# Nanobody mutations against a STAS domain

The target is a STAS domain-containing protein from Methanocorpusculum.

Target sequence: MKISKTVTDSKLILELDGKLDTRSAPEFRRCAESSLDGISAITLNFAKLTYMSSVGLSIILTMKKKLGPAGTLHIINAHGLVREVFEISGFDDLLVKE

Starting nanobody, numbered sequentially along the chain: QVQLQESGGGLVQPGGSLRLSCAASGSVFGVFIYGWYRQPPGKQREWVATIDIFGITDYADSVKGRFAISRDNAKNTVYLQMNDLKPEDTAVYYCNALRAKSDSWGQGTQVTVSS

Here is the predicted structure of the unmutated complex.
């Protein structure tokens, strides 16, 4: 899995390309952990993400909790089975609707 | 809904230890993350530790190596073991549970570290 990172002021954008599963989760966790200093808003771009397991969801939710109550986290371009994970788990309010 | 009740707070000397407990009840199936937060006197509530459904833990830098979060799924209870306590650890400690559409908080338990 490839991760593209953009930081502008206090906003972090991560684009995930490939599959977020048990094998790739450690890489994503390390990226998230090293990227949150000074960040108040996160956008996760899932345009190229084809699979996400519940371990991936847990990492995303941990990022959100670490931002605190004033921080925001949104997901753009979730589709297919990945979008269904958010809908089935009940975390679809993280998804930006278009 | 998840209901959370903290216990185990109290007065302790610097260098001492406490174990906080957070008993969860209600719709506990589906909680993705349990967390501990604290609010020091006159400050904002701050994140301390989290444990996810896979047992993966994470800690604020200020408590790494001194605090340990754990959970007992059979008892629906989350623990915070606090060792080598310092005066700056004085705060009201809150338990938090995140499941779909709800973010539940306990009422808090006071921890006071007095030199």
């Amino acid at each position: 899995m490839k991760i593209s990172k953009t930081v502008t002021d206090s906003k972090l954008i991560l684009e995930l390309d490939g599959k977020l599963d048990t094998r790739s989760a450690p890489e994503f966790r390390r990226c998230a952990e090293s990227s949150l200093d000074g960040i108040s808003a996160i956008t996760l771009n899932f345009a190229k993400l084809t699979y996400m397991s519940s371990v991936g969801l847990s990492i995303i939710l941990t990022m959100k909790k670490k931002l605190g109550p004033a921080g925001t986290l949104h997901i753009i371009n979730a589709h297919g089975l990945v979008r269904e994970v958010f809908e089935i788990s009940g975390f679809d309010d993280l998804l930006v609707k278009e | 809904q998840v209901q959370l009740q903290e216990s185990g707070g109290g007065l302790v000397q610097p260098g001492g230890s406490l174990r906080l407990s957070c008993a969860a009840s209600g719709s506990v199936f589906g909680v993705f993350i349990y967390g501990w937060y604290r609010q020091p006197p006159g400050k904002q509530r701050e994140w301390v530790a989290t444990i996810d459904i896979f047992g993966i833990t994470d800690y604020a830098d200020s408590v790494k190596g001194r605090f340990a979060i754990s959970r007992d799924n059979a008892k629906n209870t989350v623990y915070l073991q606090m060792n080598d306590l310092k005066p700056e650890d004085t705060a009201v400690y809150y338990c938090n549970a995140l499941r779909a559409k709800s973010d539940s908080w306990g009422q808090g338990t006071q921890v006071t570290v007095s030199s």

Every structure and binding outcome here comes from computation, and none has been measured by experiment.

## The CDR3 and CDR2 loops

Problem: Is S102Q, in the binder's CDR3, a predicted improvement or a regression from the starting design?

Solution: A regression. S102 has no lasting contact with the target, and with glutamine the complex cannot be modelled reliably. The contacts do not explain this loss.

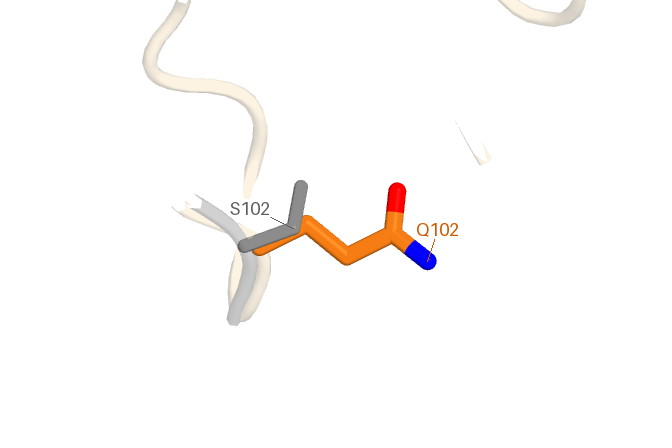
S102Q, with no target residue close enough to draw; close-ups show old side chains in gray, new ones in orange and target residues in blue. Only one of the repeated predictions is pictured each time, with dashes for its possible hydrogen bonds; the text goes by what most predictions agree on, which may be fewer bonds.

Problem: Does D58G, in CDR2, strengthen predicted binding?

Solution: No, it weakens it. The binder's D58 forms a salt bridge with target K66 but also lies near the like-charged target E33. Glycine removes both attraction and repulsion, and the binder's placement becomes uncertain, suggesting that the attraction matters more.

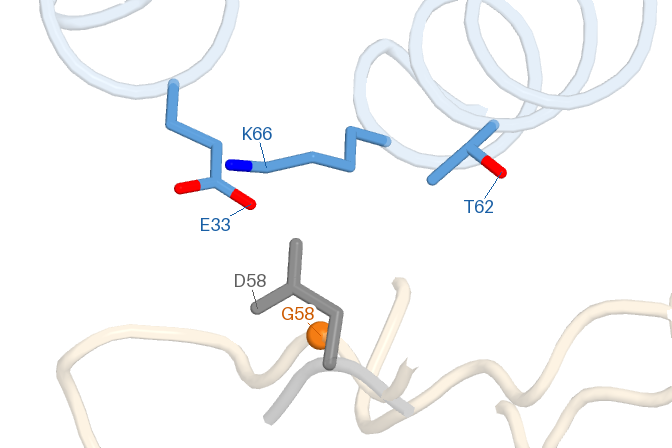
D58G with target E33, T62 and K66.

Problem: What is the predicted binding outcome of N96W, in CDR3?

Solution: A reduction. N96 hydrogen-bonds to target K65, and the variant has no dependable binding geometry. Tryptophan lacks the amide oxygen that can accept a bond from lysine, and may also be too bulky.

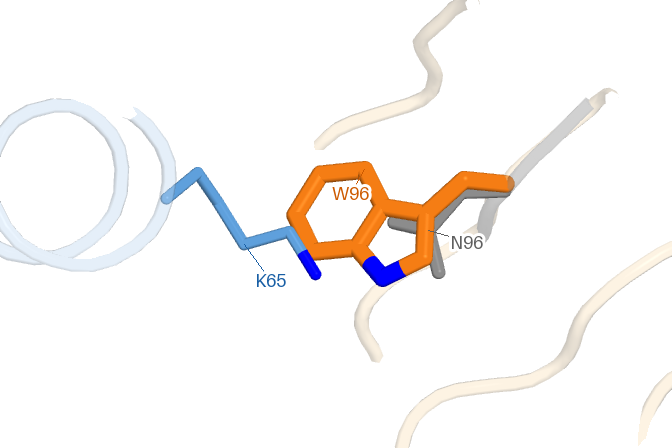
N96W laid onto the earlier design's pose, with target K65.

Problem: Is D103A, also in CDR3, expected to help binding, hinder it, or neither?

Solution: It hinders. D103 makes a salt bridge with the same target K65. Alanine cannot pair with that charge, which probably explains why no convincing complex emerges.

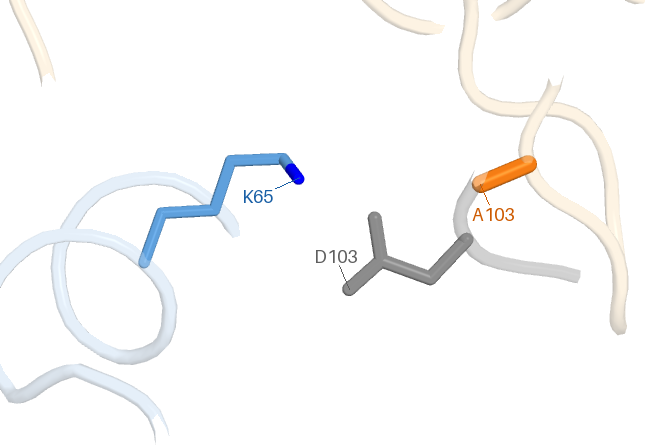
D103A with target K65.

Problem: Is the effect of I53D, in CDR2, on predicted affinity enhancing, neutral or detrimental?

Solution: Detrimental. I53 only grazes target S58, yet with aspartate the binder finds no clear position. So faint a contact says little about the cause.

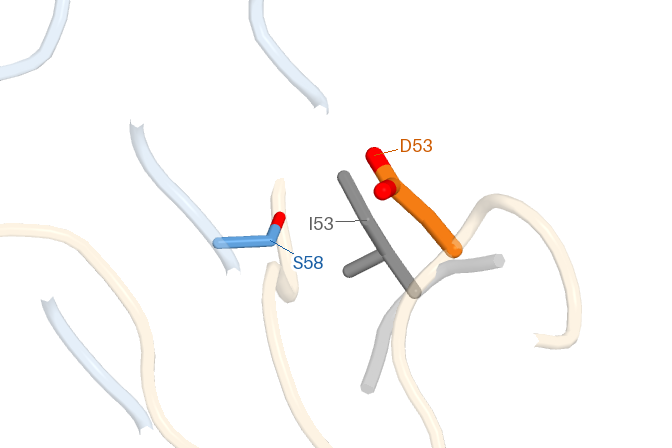
I53D with target S58.

Problem: How does the neighbouring mutation F54Q affect the computed favourability of binding?

Solution: It goes down. The binder's F54 lies against target S54, V55 and S58, on a helix. The glutamine variant cannot be placed with confidence, perhaps because a flexible polar chain covers this patch less well than a flat ring.

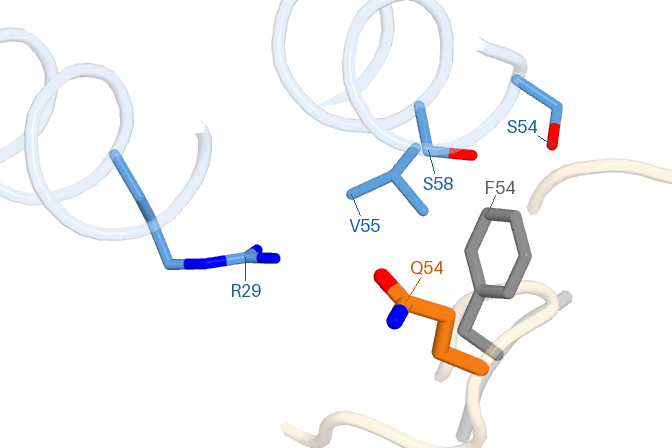
F54Q with target R29, S54, V55 and S58.

## Binder positions 100, 58 and 32

Problem: Is A100F, in CDR3, a predicted improvement or a regression from the best design so far, still the starting one?

Solution: A regression. A100 rests on target G90, in a loop, and phenylalanine leaves the arrangement of the complex in doubt. Glycine has no side chain, so the binder approaches the target's backbone here and may lack room for a large ring.

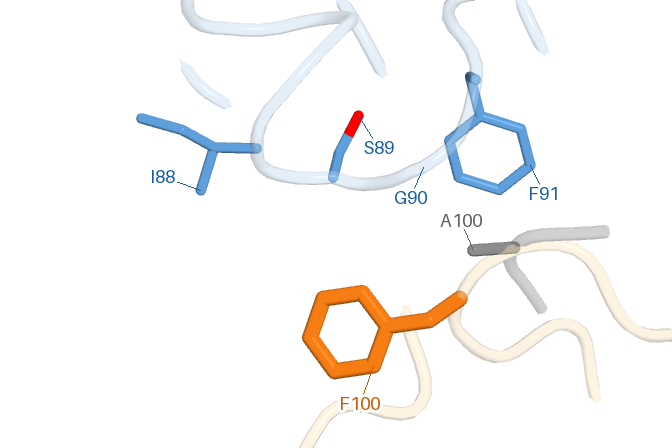
A100F with target I88, S89, G90 and F91.

Problem: Does D58V, in CDR2, strengthen predicted binding?

Solution: No, binding is expected to weaken, and the modelled complex is unreliable. Valine offers the bulk that glycine lacked, but neither can form a salt bridge with target K66. Together they suggest that the charge is what counts.

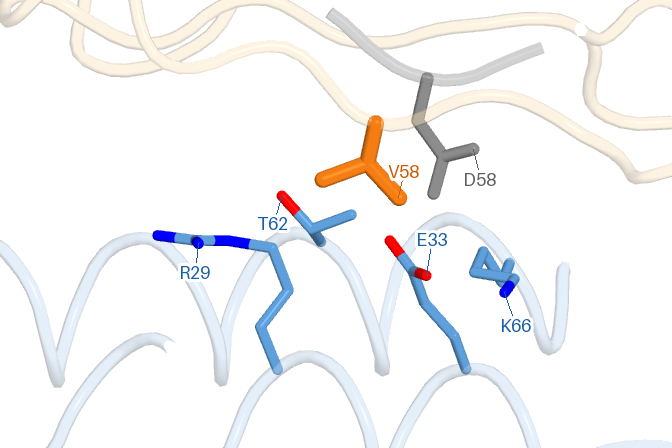
D58V with target R29, E33, T62 and K66.

Problem: What is the predicted binding outcome of A100P, in CDR3?

Solution: A large improvement, and the mutation is carried forward. Where alanine touches only target G90, proline fits against S89, G90 and F91. Elsewhere, binder I33 gains contact with target K65 and binder W105 with target P69, while binder D52 stops packing against target S58. Proline's compact ring restricts the backbone, so it may both fill the site and hold CDR3 in a suitable shape.

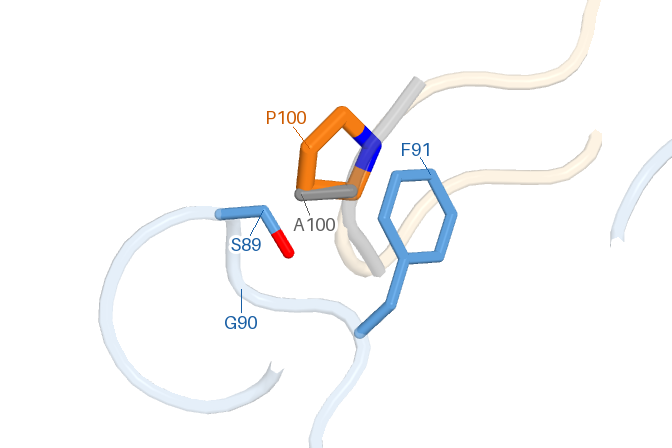
A100P with target S89, G90 and F91.

Problem: With P100 in place, is F32A, in CDR1, expected to help binding, hinder it, or neither?

Solution: It hinders greatly. F32 spans target L57, L61 and F91, whereas alanine reaches only F91. Burying nonpolar surface away from water is a major source of binding energy, and a methyl group probably leaves too much of this patch uncovered.

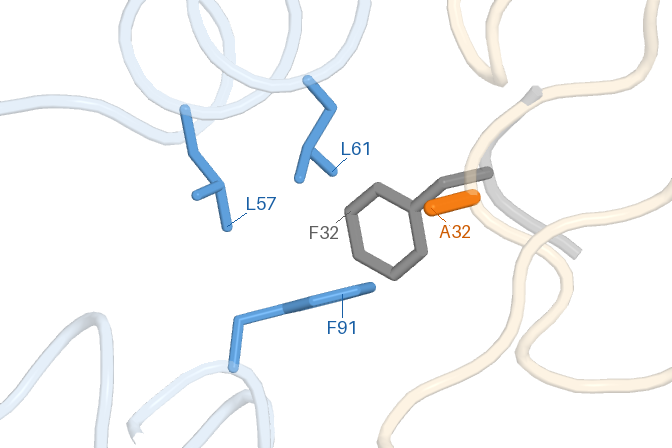
F32A with target L57, L61 and F91.

Problem: Is the effect of P100I, in CDR3, on predicted affinity enhancing, neutral or detrimental?

Solution: Strongly detrimental. Proline's fit against target S89, G90 and F91 gives way to an uncertain complex. Isoleucine is also nonpolar, so hydrophobicity alone seems insufficient: it is bulkier and does not lock the backbone.

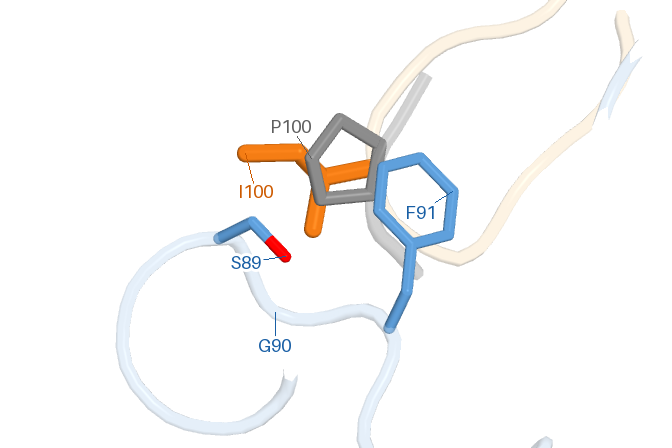
P100I with target S89, G90 and F91.

Problem: How does P100Y, at the same site, affect the computed favourability of binding?

Solution: It drops sharply, and no trustworthy structure replaces proline's contacts with target S89, G90 and F91. Phenylalanine, isoleucine and tyrosine all lose here, consistent with a tight site that tolerates alanine and prefers proline.

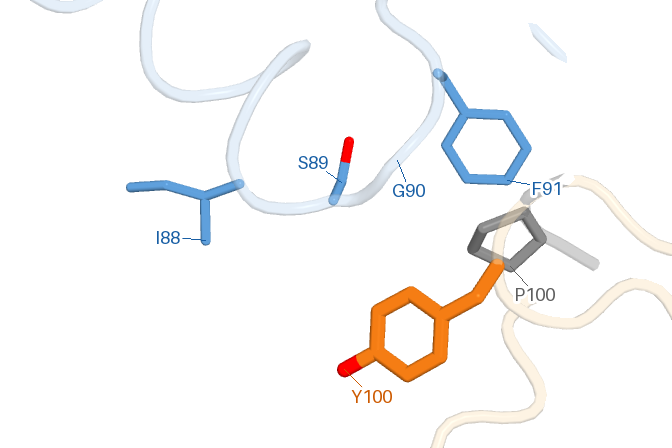
P100Y with target I88, S89, G90 and F91.

## Polar and nonpolar sites across the loops

Problem: Is D52N, in CDR2, a predicted improvement or a regression from the best design so far?

Solution: A regression. In the A100P design, binder D52 hydrogen-bonds to target S58, and asparagine keeps that bond. The contacts therefore do not account for the difference, although a charged carboxylate may be a stronger acceptor than a neutral amide.

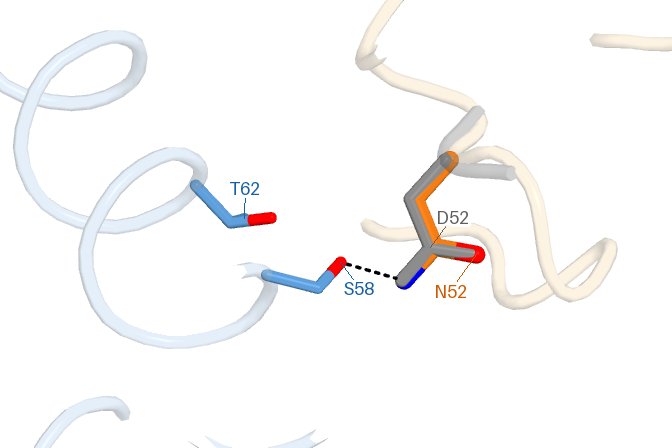
D52N with target S58 and T62.

Problem: Does F29S, in CDR1, strengthen predicted binding?

Solution: Yes, and S29 joins P100 in the best design so far. Neither phenylalanine nor serine touches the target consistently, so the gain has no direct explanation at the interface. An effect on the shape of CDR1 is one possibility.

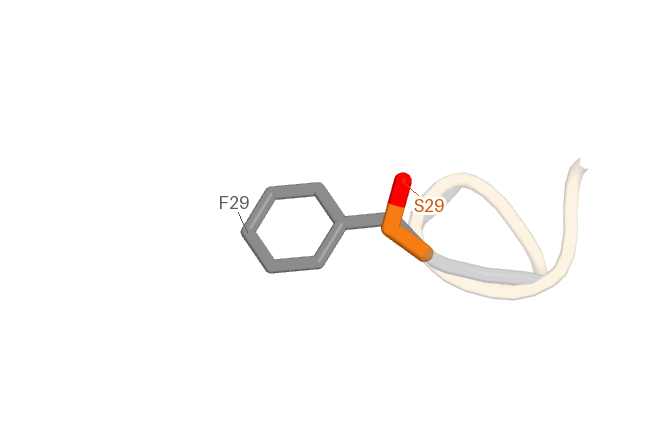
F29S, with no target residue close enough to draw.

Problem: What is the predicted binding outcome of L98E, in CDR3?

Solution: A large reduction. L98 nestles against target L61, K65 and F91. Glutamate still touches K65 and F91 and adds salt bridges to target K64 and K65, but loses L61. Binder F32 also gains contact with target S58, and binder W47 and T50 with target K65. The likely lesson is that these additions cannot repay the cost of stripping water from a charge in a largely nonpolar site.

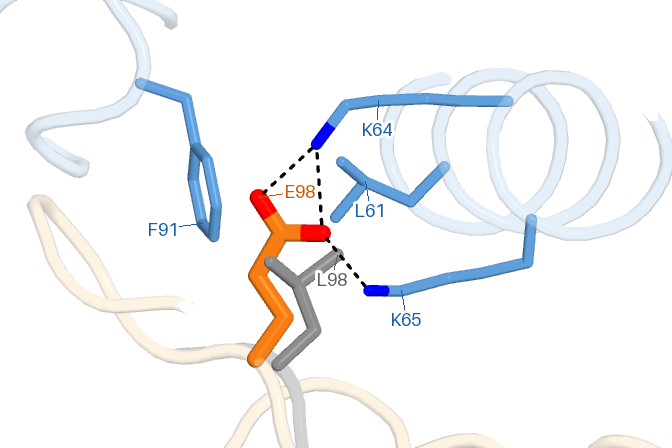
L98E with target L61, K64, K65 and F91.

## The target surface from S54 to L61

Problem: Is F32W, in CDR1, expected to help binding, hinder it, or neither?

Solution: It helps, and is kept alongside S29 and P100. Tryptophan retains phenylalanine's contacts with target L57, L61 and F91 and extends to target S54 and S58. Binder I33 loses contact with target T62, but the larger ring's coverage of the helix appears to outweigh that.

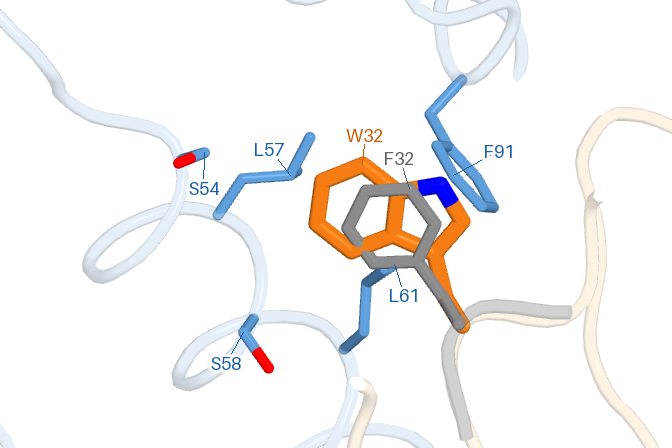
F32W with target S54, L57, S58, L61 and F91.

Problem: Is the effect of W32L, at the same site, on predicted affinity enhancing, neutral or detrimental?

Solution: Strongly detrimental. W32 covers target S54, L57, S58, L61 and F91, while the leucine variant has no well-defined place on the target. Taken with alanine's result, this points to a need for a broad aromatic surface.

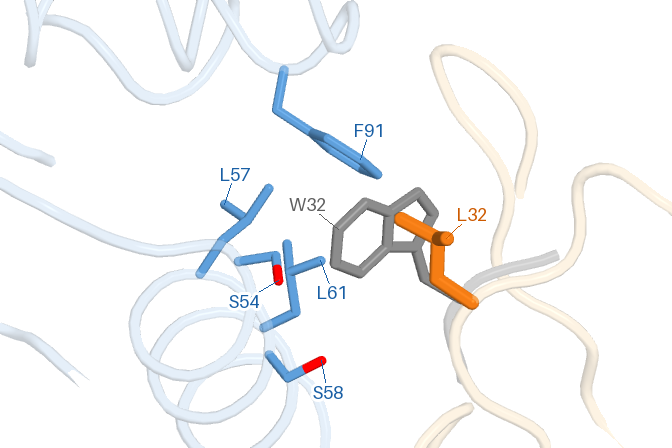
W32L with target S54, L57, S58, L61 and F91.

Problem: How does F54D, in CDR2, affect the computed favourability of binding?

Solution: It goes down. The binder's F54 presses against target S54, V55 and S58, but aspartate only brushes V55 and S58. Binder D52 also loses its hydrogen bond to target S58. As with glutamine, a polar side chain seems a poor substitute for the ring.

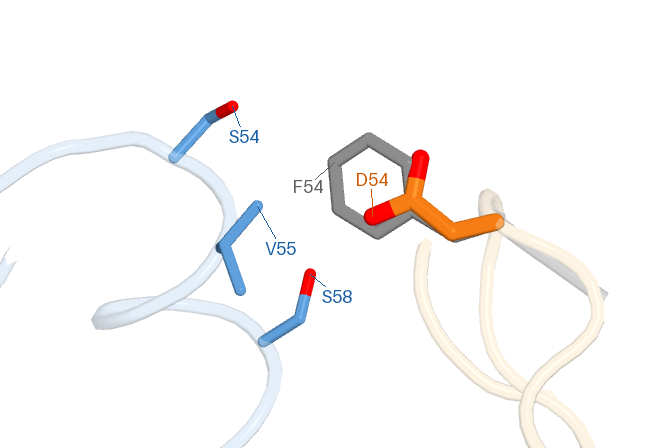
F54D with target S54, V55 and S58.

## What this target wants from a binder

The best design overall carries F29S, F32W and A100P. It is predicted to bind far better than the starting nanobody, and its interface is modelled with confidence.

Final sequence: QVQLQESGGGLVQPGGSLRLSCAASGSVSGVWIYGWYRQPPGKQREWVATIDIFGITDYADSVKGRFAISRDNAKNTVYLQMNDLKPEDTAVYYCNALRPKSDSWGQGTQVTVSS

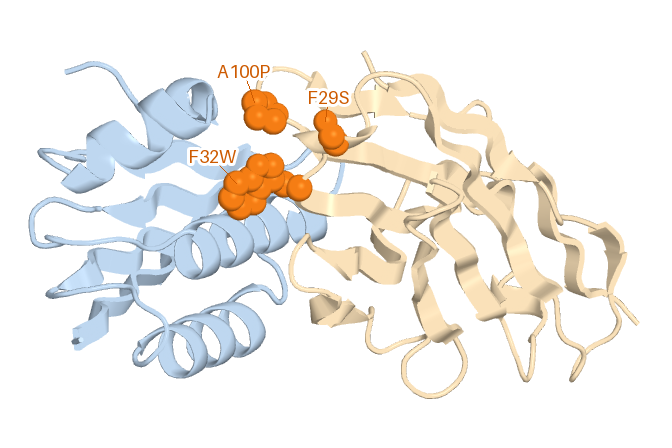
The final complex, with the target in pale blue, the binder in pale orange and side chains that differ from the start as orange spheres.

The predictions favor nonpolar cover for the target surface around L57, L61 and F91. That means a large aromatic at binder position 32, with tryptophan the best tried, and leucine at 98. Binder position 54 does best with phenylalanine over target S54, V55 and S58. At binder position 100, facing target S89, G90 and F91, they favor compact, rigid proline.

Around this core, they favor keeping the polar partners: binder N96 and D103 for target K65, binder D58 for target K66, and binder D52 for target S58. The final model also has binder K101 in a salt bridge with target D92, and binder Y37 hydrogen-bonded to the backbone of target K65, though neither position is varied in these trials. Serine at binder position 29 is preferred for reasons the contacts leave open.

In the binder, the predictions argue against shrinking residue 32, adding bulk at 96 or 100, making 54 polar, and removing the acids at 52, 58 or 103. They also disfavor aspartate at 53, glutamine at 102, and glutamate at 98, even though that glutamate forms new salt bridges.